The nanobody in this study covers a mixed surface on a DUF5606 domain-containing protein from Bacteroidota: an acidic loop with exposed backbone, nonpolar side chains from a neighbouring helix, and a hydrophobic patch on the strands.

Target sequence: MNLKSIISVTGKPGLYKIVSQTKNGFVVESLVDNKKVPVYASDKVSALEDISIYTTSEDMPLIEVYAKLYESTKGAEAIDHNAKPEELRAFLAKVVPFDQERVYNSDLKKLFLWFNILVKSDFIKNQEAEAKKEVAAQKDDKKKVTEKKTTAPKKVAAAKPIVAKKPSATKAPIKKAAGSKKNG

Starting binder sequence: EVQLLESGGGEVQPGGSLRLSCAASGFIFSFAAMSWYRQAPGKQREWVSTITIDGTTSYAESVKGRFTISRDNAKNTLYLQMSSLRAEDTAVYYCAKAHRILKSGGPPEFSFKYWGQGTLVTVKP

Co-folded model of the target and the binder:
């Protein structure tokens, strides 16, 4: 699952998928009603791929939260975002050790509203189907892993942080598993 | 894959100016919040400045009024204009793609995600 093309827009309900880029912004399509609308640089936009939630340990990207929810619900919608706050908390706590004190009830409502939109629109299901096609084609052709042969012709040293294991300063943006804890 | 390449660092006299650049690729730059961080020798990495997708900026107290963050979405480039530089500004400066914490109230909170190799800024005595 990835959320690279999914945004929320302050003042507009629901979630949107980026369809095309324009000189002054983007054309986006509502995941709720499929209508296309323009979004400009002056709009307050949040890309879902850039959102995380507090947990009892490292902050967790929303994409990881949603992957766990999707697996737990077997691809169905989760709890209704208008359910009682204690029910929202119990539902999420089964799959994510979120920080109960720092994550507010209104945050949980938005979390579940967005998840249920993604499921109802079949966004996640369609993304899985495309991934399975890619794997099947790659296996047939004996292709190399494309990561090192991407359009980027060189590995940019800028992708390596100088702090590999800072235990407490900031949450380093690393691809390593959340298990990169301090061993003391 | 997210790639960030900083440039524009160097040596400068106190009171001098430098402009840092960060070339970004592997994501939709115009829809990402971008940040600058720095790490002085022997110190922890600290947040310097953030610019959101709508152009709203924020700064650490230690740099307010002296540093200006900006972006050029057509060039996928983040900038940090530094002026009135002081010895305490000496650090490796990192361009970073910030994650925003899902939070409905209060000041925006960020989680550090991806950053580049860094560019060294040295303010000579």
């Amino acid at each position: 699952m990835n959320l690279k093309s999914i945004i929320s827009v302050t003042g507009k309900p629901g979630l949107y998928k980026i369809v095309s880029q324009t000189k002054n912004g983007f054309v986006v399509e509502s995941l709720v009603d499929n209508k296309k609308v323009p979004v400009y640089a002056s709009d307050k936009v949040s890309a879902l791929e850039d959102i995380s939630i507090y947990t009892t340990s490292e902050d967790m990207p929303l994409i990881e939260v949603y992957a766990k929810l999707y697996e737990s619900t077997k691809g169905a919608e989760a709890i209704d975002h208008n359910a009682k706050p204690e029910e929202l908390r119990a539902f999420l706590a089964k799959v994510v050790p979120f920080d109960q004190e720092r994550v507010y009830n209104s945050d949980l409502k938005k979390l579940f509203l967005w998840f249920n939109i993604l499921v109802k629109s079949d966004f996640i299901k369609n993304q899985e189907a495309e991934a399975k096609k890619e794997v099947a084609a790659q296996k047939d052709d004996k292709k190399k892993v494309t990561e090192k042969k991407t359009t980027a012709p060189k590995k940019v040293a800028a992708a390596k942080p100088i702090v590999a294991k800072k235990p407490s300063a900031t949450k380093a943006p690393i691809k390593k598993a959340a298990g990169s804890k301090k061993n003391g | 894959e997210v790639q960030l390449l900083e440039s524009g660092g160097g040596e400068v006299q106190p009171g001098g100016s430098l402009r840092l650049s960060c070339a970004a690729s592997g994501f939709i730059f115009s829809f990402a919040a971008m940040s600058w961080y720095r790490q002085a020798p022997g110190k922890q990495r600290e947040w310097v400045s953030t610019i959101t997708i709508d152009g709203t900026t924020s700064y650490a107290e230690s740099v307010k009024g002296r540093f200006t963050i900006s972006r050029d979405n057509a060039k996928n480039t983040l900038y940090l204009q530094m002026s009135s530089l002081r010895a305490e500004d000496t650090a490796v400066y990192y361009c970073a793609k910030a994650h925003r914490i899902l939070k409905s109230g209060g000041p925006p909170e960020f989680s550090f995600k991806y950053w580049g190799q860094g560019t060294l800024v040295t303010v000579k005595p």

CDR3 makes most of the starting contacts. The backbone of binder R100 and L102 hydrogen-bonds to the target loop at D50 and S52, and binder K97 forms salt bridges with target E49 and D50. In CDR1, F31 rests against target I18 and F26. Every structure described here, and every gain, loss or unchanged result, comes from computation rather than measurement.

## Variant 1: I101->V

The CDR3 substitution I101->V is predicted to weaken binding. Isoleucine lies against target S52, Y54 and D59, and valine, one carbon smaller, may fill that space less well. The variant cannot be placed reliably on the target, so this explanation is tentative. The starting design is kept.

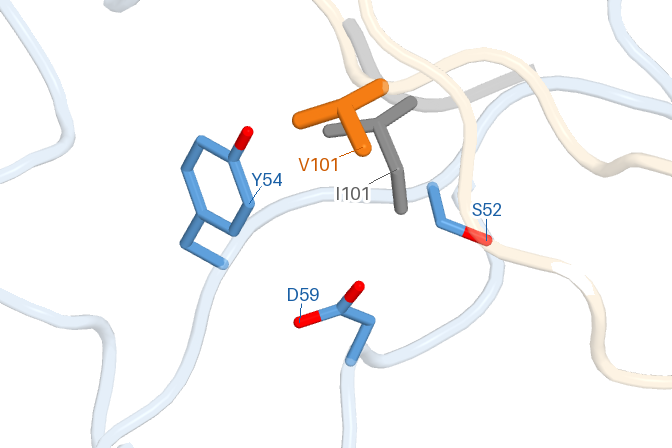
Binder I101->V, with the old side chain in gray, the new one in orange, and target S52, Y54 and D59 in blue. Here and below, any dashes link polar atoms that lie close in one sampled model; a bond that most other predictions lack is treated as absent in the text.

## Variant 2: I53->N

With I53->N in the binder's CDR2, the modelled interaction gets stronger. The binder shifts on the target, but neither side chain makes a lasting contact, so the contacts leave the gain unexplained. This becomes the best design so far.

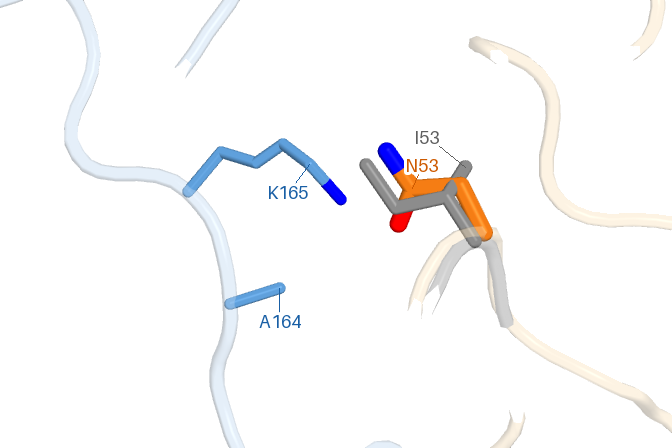
Binder I53->N near target A164 and K165, with the old binder overlaid on the new pose.

## Variant 3: S104->G and F110->R

When S104->G and F110->R are combined in CDR3, computed binding goes down sharply. Glycine keeps the backbone hydrogen bond to target D107 but lacks the hydroxyl that also bonds to it. Binder F110 only grazes target P161, and arginine finds no steady partner. Elsewhere, binder H99 loses its packing against target D50 and P61. Either substitution could be responsible, and neither is kept.

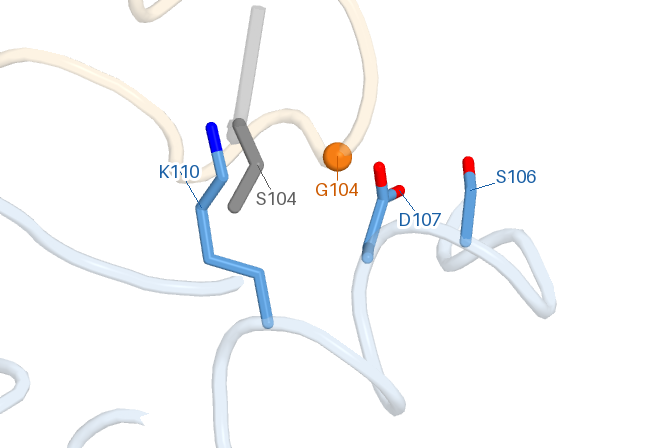
Binder S104->G with target S106, D107 and K110, the old binder overlaid on the new pose.

## Variant 4: F31->L and F110->Y

Pairing F31->L in CDR1 with F110->Y in CDR3 gives a better predicted binder. In the preceding design F31 contacts target I7, F26 and V45, whereas leucine sits against F26, V45 and A47. Binder Y110 makes no persistent contact, and binder S104 gains a hydrogen bond to target S106. Leucine may fit the hydrophobic patch better, although its effect is not isolated. Both substitutions are carried forward.

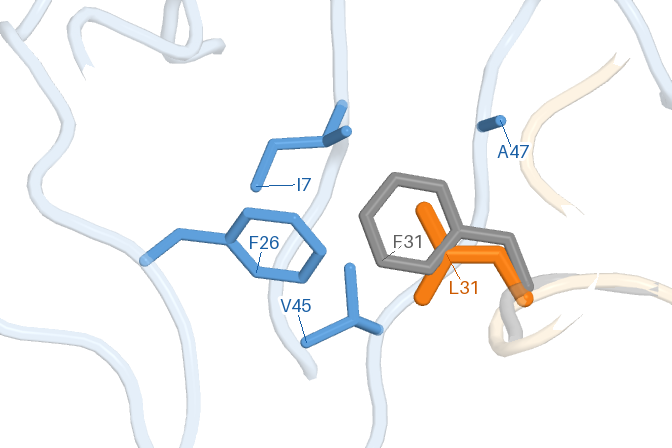
Binder F31->L with target I7, F26, V45 and A47, the old binder overlaid on the new pose.

## Variant 5: S30->Y

S30->Y in CDR1 is predicted to be neutral. Tyrosine packs against target F26, which serine hardly reaches, but binder L31 loses its own contact with that ring and binder H99 leaves target I51. The gain and losses plausibly cancel, and serine stays.

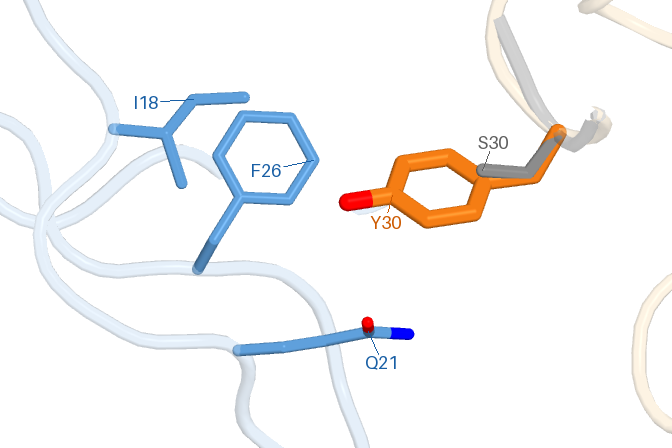
Binder S30->Y with target I18, Q21 and F26, the old binder overlaid on the new pose.

## Variant 6: T52->D and A98->G

Together, T52->D in CDR2 and A98->G in CDR3 are predicted to strengthen binding. Before and after, binder position 52 has no stable contact and position 98 only brushes target D50. The benefit may be indirect: as the pose adjusts, binder K113 gains a salt bridge to target D59, and binder L102 exchanges contact with target K110 for D107. The pair joins the best design so far.

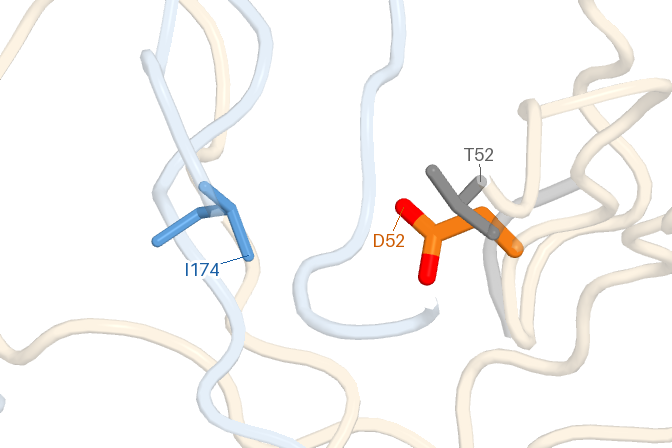
Binder T52->D, shown with target I174.

## Variant 7: H99->L, I101->R and K113->N

The CDR3 substitutions H99->L, I101->R and K113->N make a poorer predicted binder. Leucine still packs against the target loop but cannot reproduce histidine's hydrogen bonds to target S52 and the E49 backbone. Arginine gains a salt bridge to target D59, while asparagine gives up lysine's salt bridge and hydrogen bond to that residue. The lost polar contacts may outweigh the new one, though the binder also adopts a different pose. None is retained.

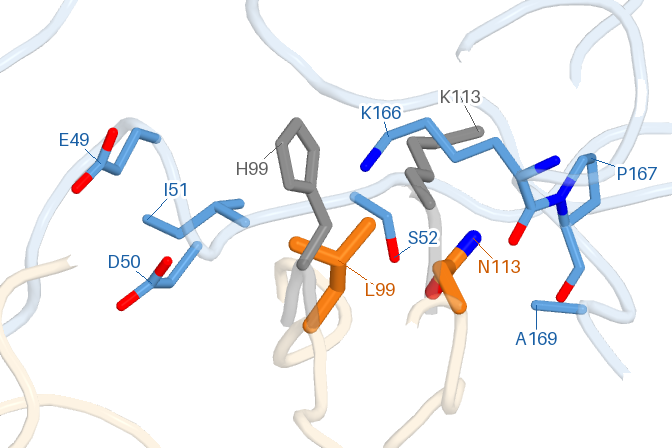
Binder H99->L and K113->N with target E49, D50, I51, S52, K166, P167 and A169.

## Variant 8: H99->S, S104->D and P107->E

With H99->S, S104->D and P107->E in CDR3, the modelled interaction gets much weaker. Serine at 99 scarcely reaches the loop that histidine engages. Aspartate at 104 gains a salt bridge to target K110 but loses the side-chain hydrogen bonds to target S106 and D107, and brings a negative charge close to the latter. Binder E107 newly contacts target K176. The lost hydrogen bonds are a plausible cause, and all three substitutions are dropped.

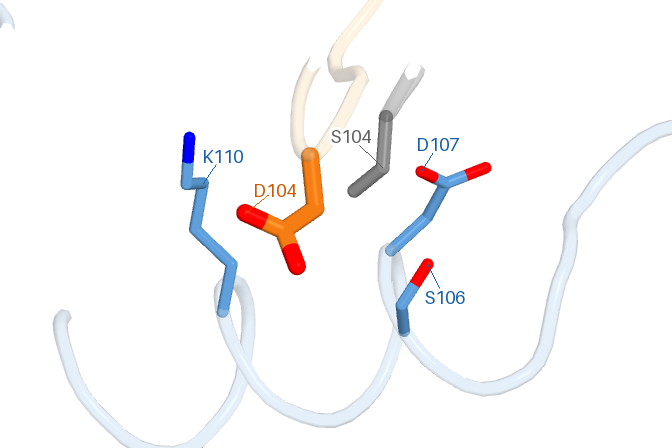
Binder S104->D with target S106, D107 and K110.

## Variant 9: S58->E and I101->L

S58->E in CDR2 and I101->L in CDR3 leave computed binding about the same. Leucine preserves the packing against target S52, Y54 and D59 and adds target I53, suggesting that a nonpolar side chain of equal size is tolerated. The glutamate touches target P173 with no evident benefit. The best design so far is unchanged.

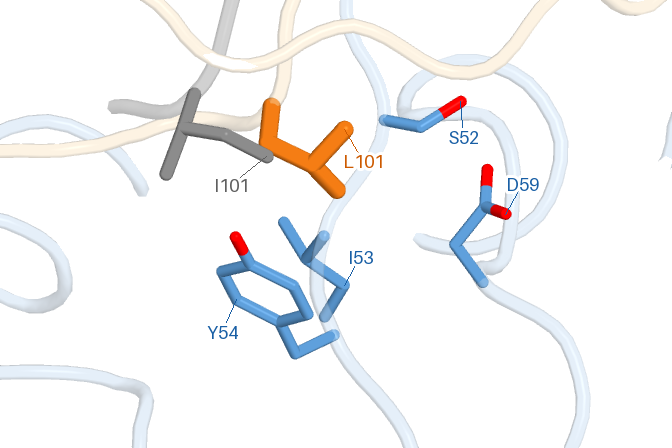
Binder I101->L with target S52, I53, Y54 and D59, the old binder overlaid on the new pose.

## Variant 10: L102->V

On its own, L102->V in CDR3 is predicted to be deleterious. Leucine reaches among target I51, I53, D107, L111 and W114. Valine keeps most of this packing and the backbone pairing with target S52, but no longer touches W114. The pocket appears to need leucine's extra length, and leucine is retained.

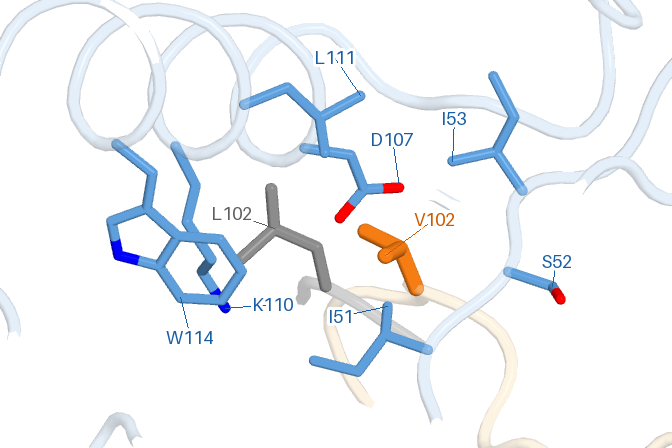
Binder L102->V with target I51, S52, I53, D107, K110, L111 and W114, the old binder overlaid on the new pose.

## Variant 11: G98->E and I101->L

Combining G98->E with I101->L in CDR3 is predicted to weaken binding greatly. Leucine makes the same contacts as in the neutral variant 9, so suspicion falls on the glutamate. It makes only glancing contact with target D50, but may be repelled by that acid or restrict a loop shape that glycine allows. The salt bridge from binder K113 to target D59 also disappears. The pair is set aside.

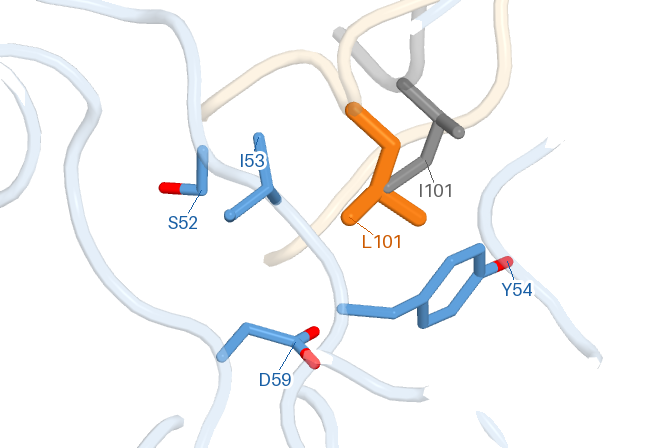
Binder I101->L beside target S52, I53, Y54 and D59, the old binder overlaid on the new pose.

## Variant 12: F27->N and P108->S

After F27->N in CDR1 and P108->S in CDR3, computed binding goes down. Binder position 27 only skims target E49 in either form, and position 108 has no regular partner. Yet binder S104 loses its side-chain hydrogen bonds to target S106 and D107. The phenylalanine or the proline may help shape the binding loops, and both stay.

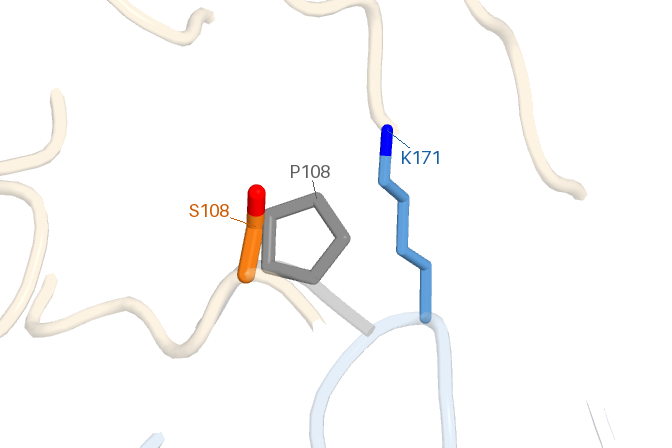
Binder P108->S with target K171, the old binder overlaid on the new pose.

## Variant 13: R100->D and L102->Q

The variant carrying R100->D and L102->Q in CDR3 is a far poorer predicted binder. Both positions keep their backbone hydrogen bonds, which points to the side chains. Polar glutamine loses leucine's contacts with target L111 and W114, while aspartate puts a negative charge beside target D50. Both could contribute, and neither is adopted.

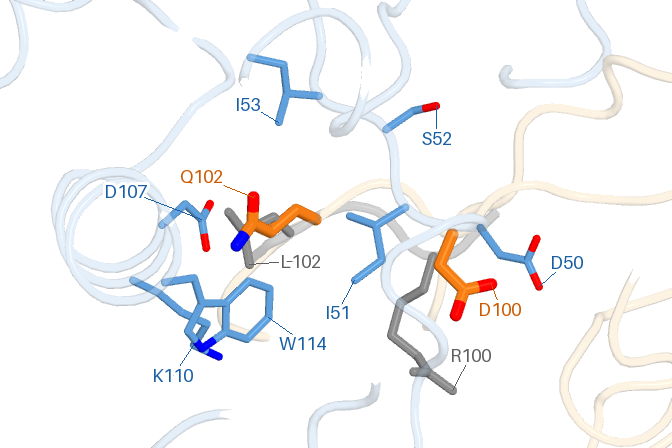
Binder L102->Q and R100->D with target D50, I51, S52, I53, D107, K110 and W114, the old binder overlaid on the new pose.

## Variant 14: A32->K and I101->S

A32->K in CDR1 with I101->S in CDR3 is predicted to be strongly deleterious. No dependable pose emerges, so only the old contacts offer clues. Serine would probably forfeit much of isoleucine's packing against target S52, Y54 and D59, and lysine may be too large where alanine just meets target D50. The best design so far stands.

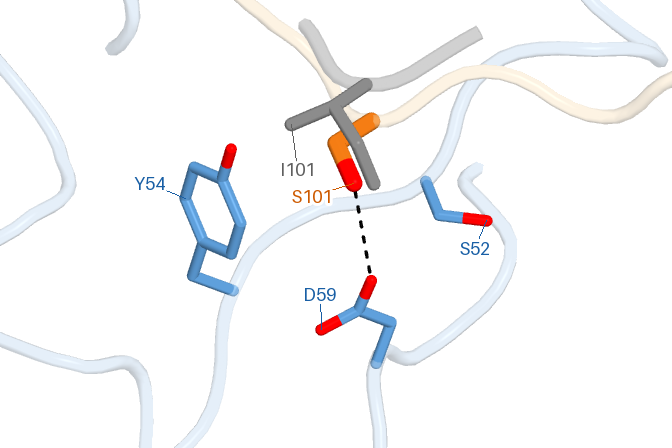
Binder I101->S with target S52, Y54 and D59.

## Variant 15: D54->S, S58->P and R100->Y

With D54->S and S58->P in CDR2 and R100->Y in CDR3, computed binding goes up. Tyrosine makes the same backbone hydrogen bonds to target D50 and S52 as arginine, and neither new CDR2 residue holds a steady contact. The pose is different, but the contacts do not reveal which substitution helps. All three are carried forward.

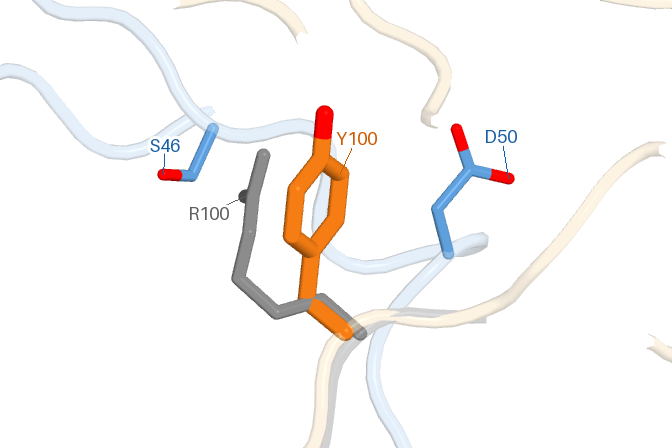
Binder R100->Y with target S46 and D50.

## Variant 16: Y114->F

Y114->F, at the end of CDR3, leaves the modelled interaction essentially unchanged. Neither ring engages the target consistently, so the hydroxyl seems to matter little. Tyrosine remains.

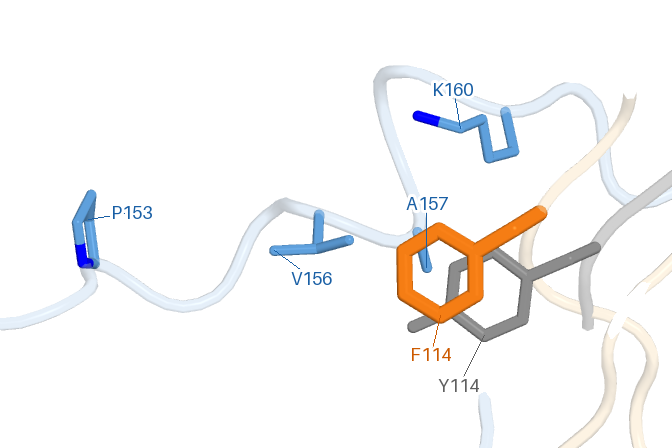
Binder Y114->F with target P153, V156, A157 and K160.

## Variant 17: S111->H and Y114->V

S111->H and Y114->V in CDR3 are together predicted to weaken binding. Histidine keeps the hydrogen bond to target D59 and adds packing against target Y54, while valine, like tyrosine, has no lasting contact. However, binder H99 loses its hydrogen bonds to target E49 and S52. Added bulk at 111 or the missing ring at 114 may disturb the seating of CDR3. Neither is kept.

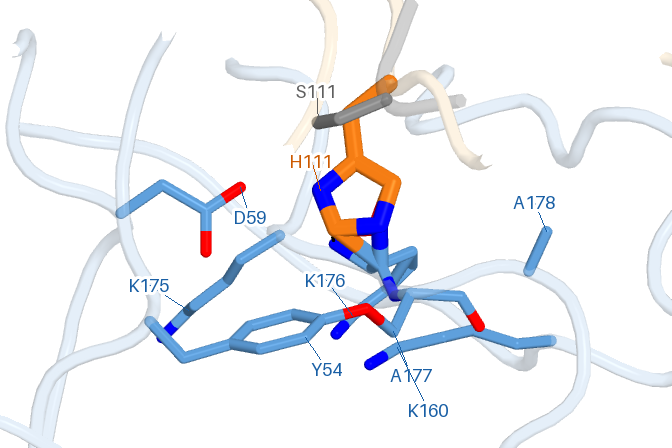
Binder S111->H with target Y54, D59, K160, K175, K176, A177 and A178.

## What the predictions favor

The best design overall is variant 15, a far better predicted binder than the start, with a confidently modelled interface. It carries F31->L, T52->D, I53->N, D54->S, S58->P, A98->G, R100->Y and F110->Y.

Final binder sequence: EVQLLESGGGEVQPGGSLRLSCAASGFIFSLAAMSWYRQAPGKQREWVSTIDNSGTTPYAESVKGRFTISRDNAKNTLYLQMSSLRAEDTAVYYCAKGHYILKSGGPPEYSFKYWGQGTLVTVKP

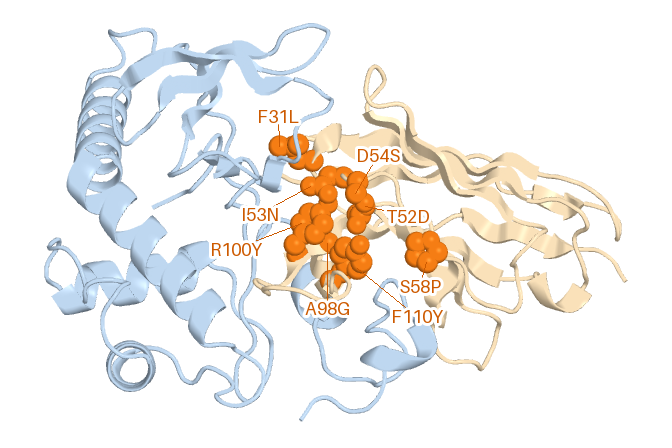
The final complex, with the target in pale blue, the binder in pale orange, and side chains that differ from the start as orange spheres.

The predictions favor a CDR3 whose backbone at positions 100 and 102 pairs with target D50 and S52. Binder position 101 is best served by a nonpolar side chain the size of isoleucine or leucine, and 102 by a leucine that reaches target W114. In CDR1, nonpolar I28 and L31 cover target F26, V45 and A47.

Polar contacts surround this core. Binder H99 hydrogen-bonds to target E49 and S52, binder S104 to target S106 and D107, and binder N53, in the final pose, to the backbone of target V45. Binder E109 and S111 bond to target Y54 and D59, while binder K97 and K113 complement the charges of target D50 and D59.

The predicted gains come from combinations or peripheral changes that leave the central contacts intact. The predictions disfavor shortening binder position 101 or 102. Less certainly, since the evidence comes from combined substitutions, they also disfavor making either position polar, replacing binder H99 or S104, or placing an acid at binder position 98 or 100 beside the target's acidic loop.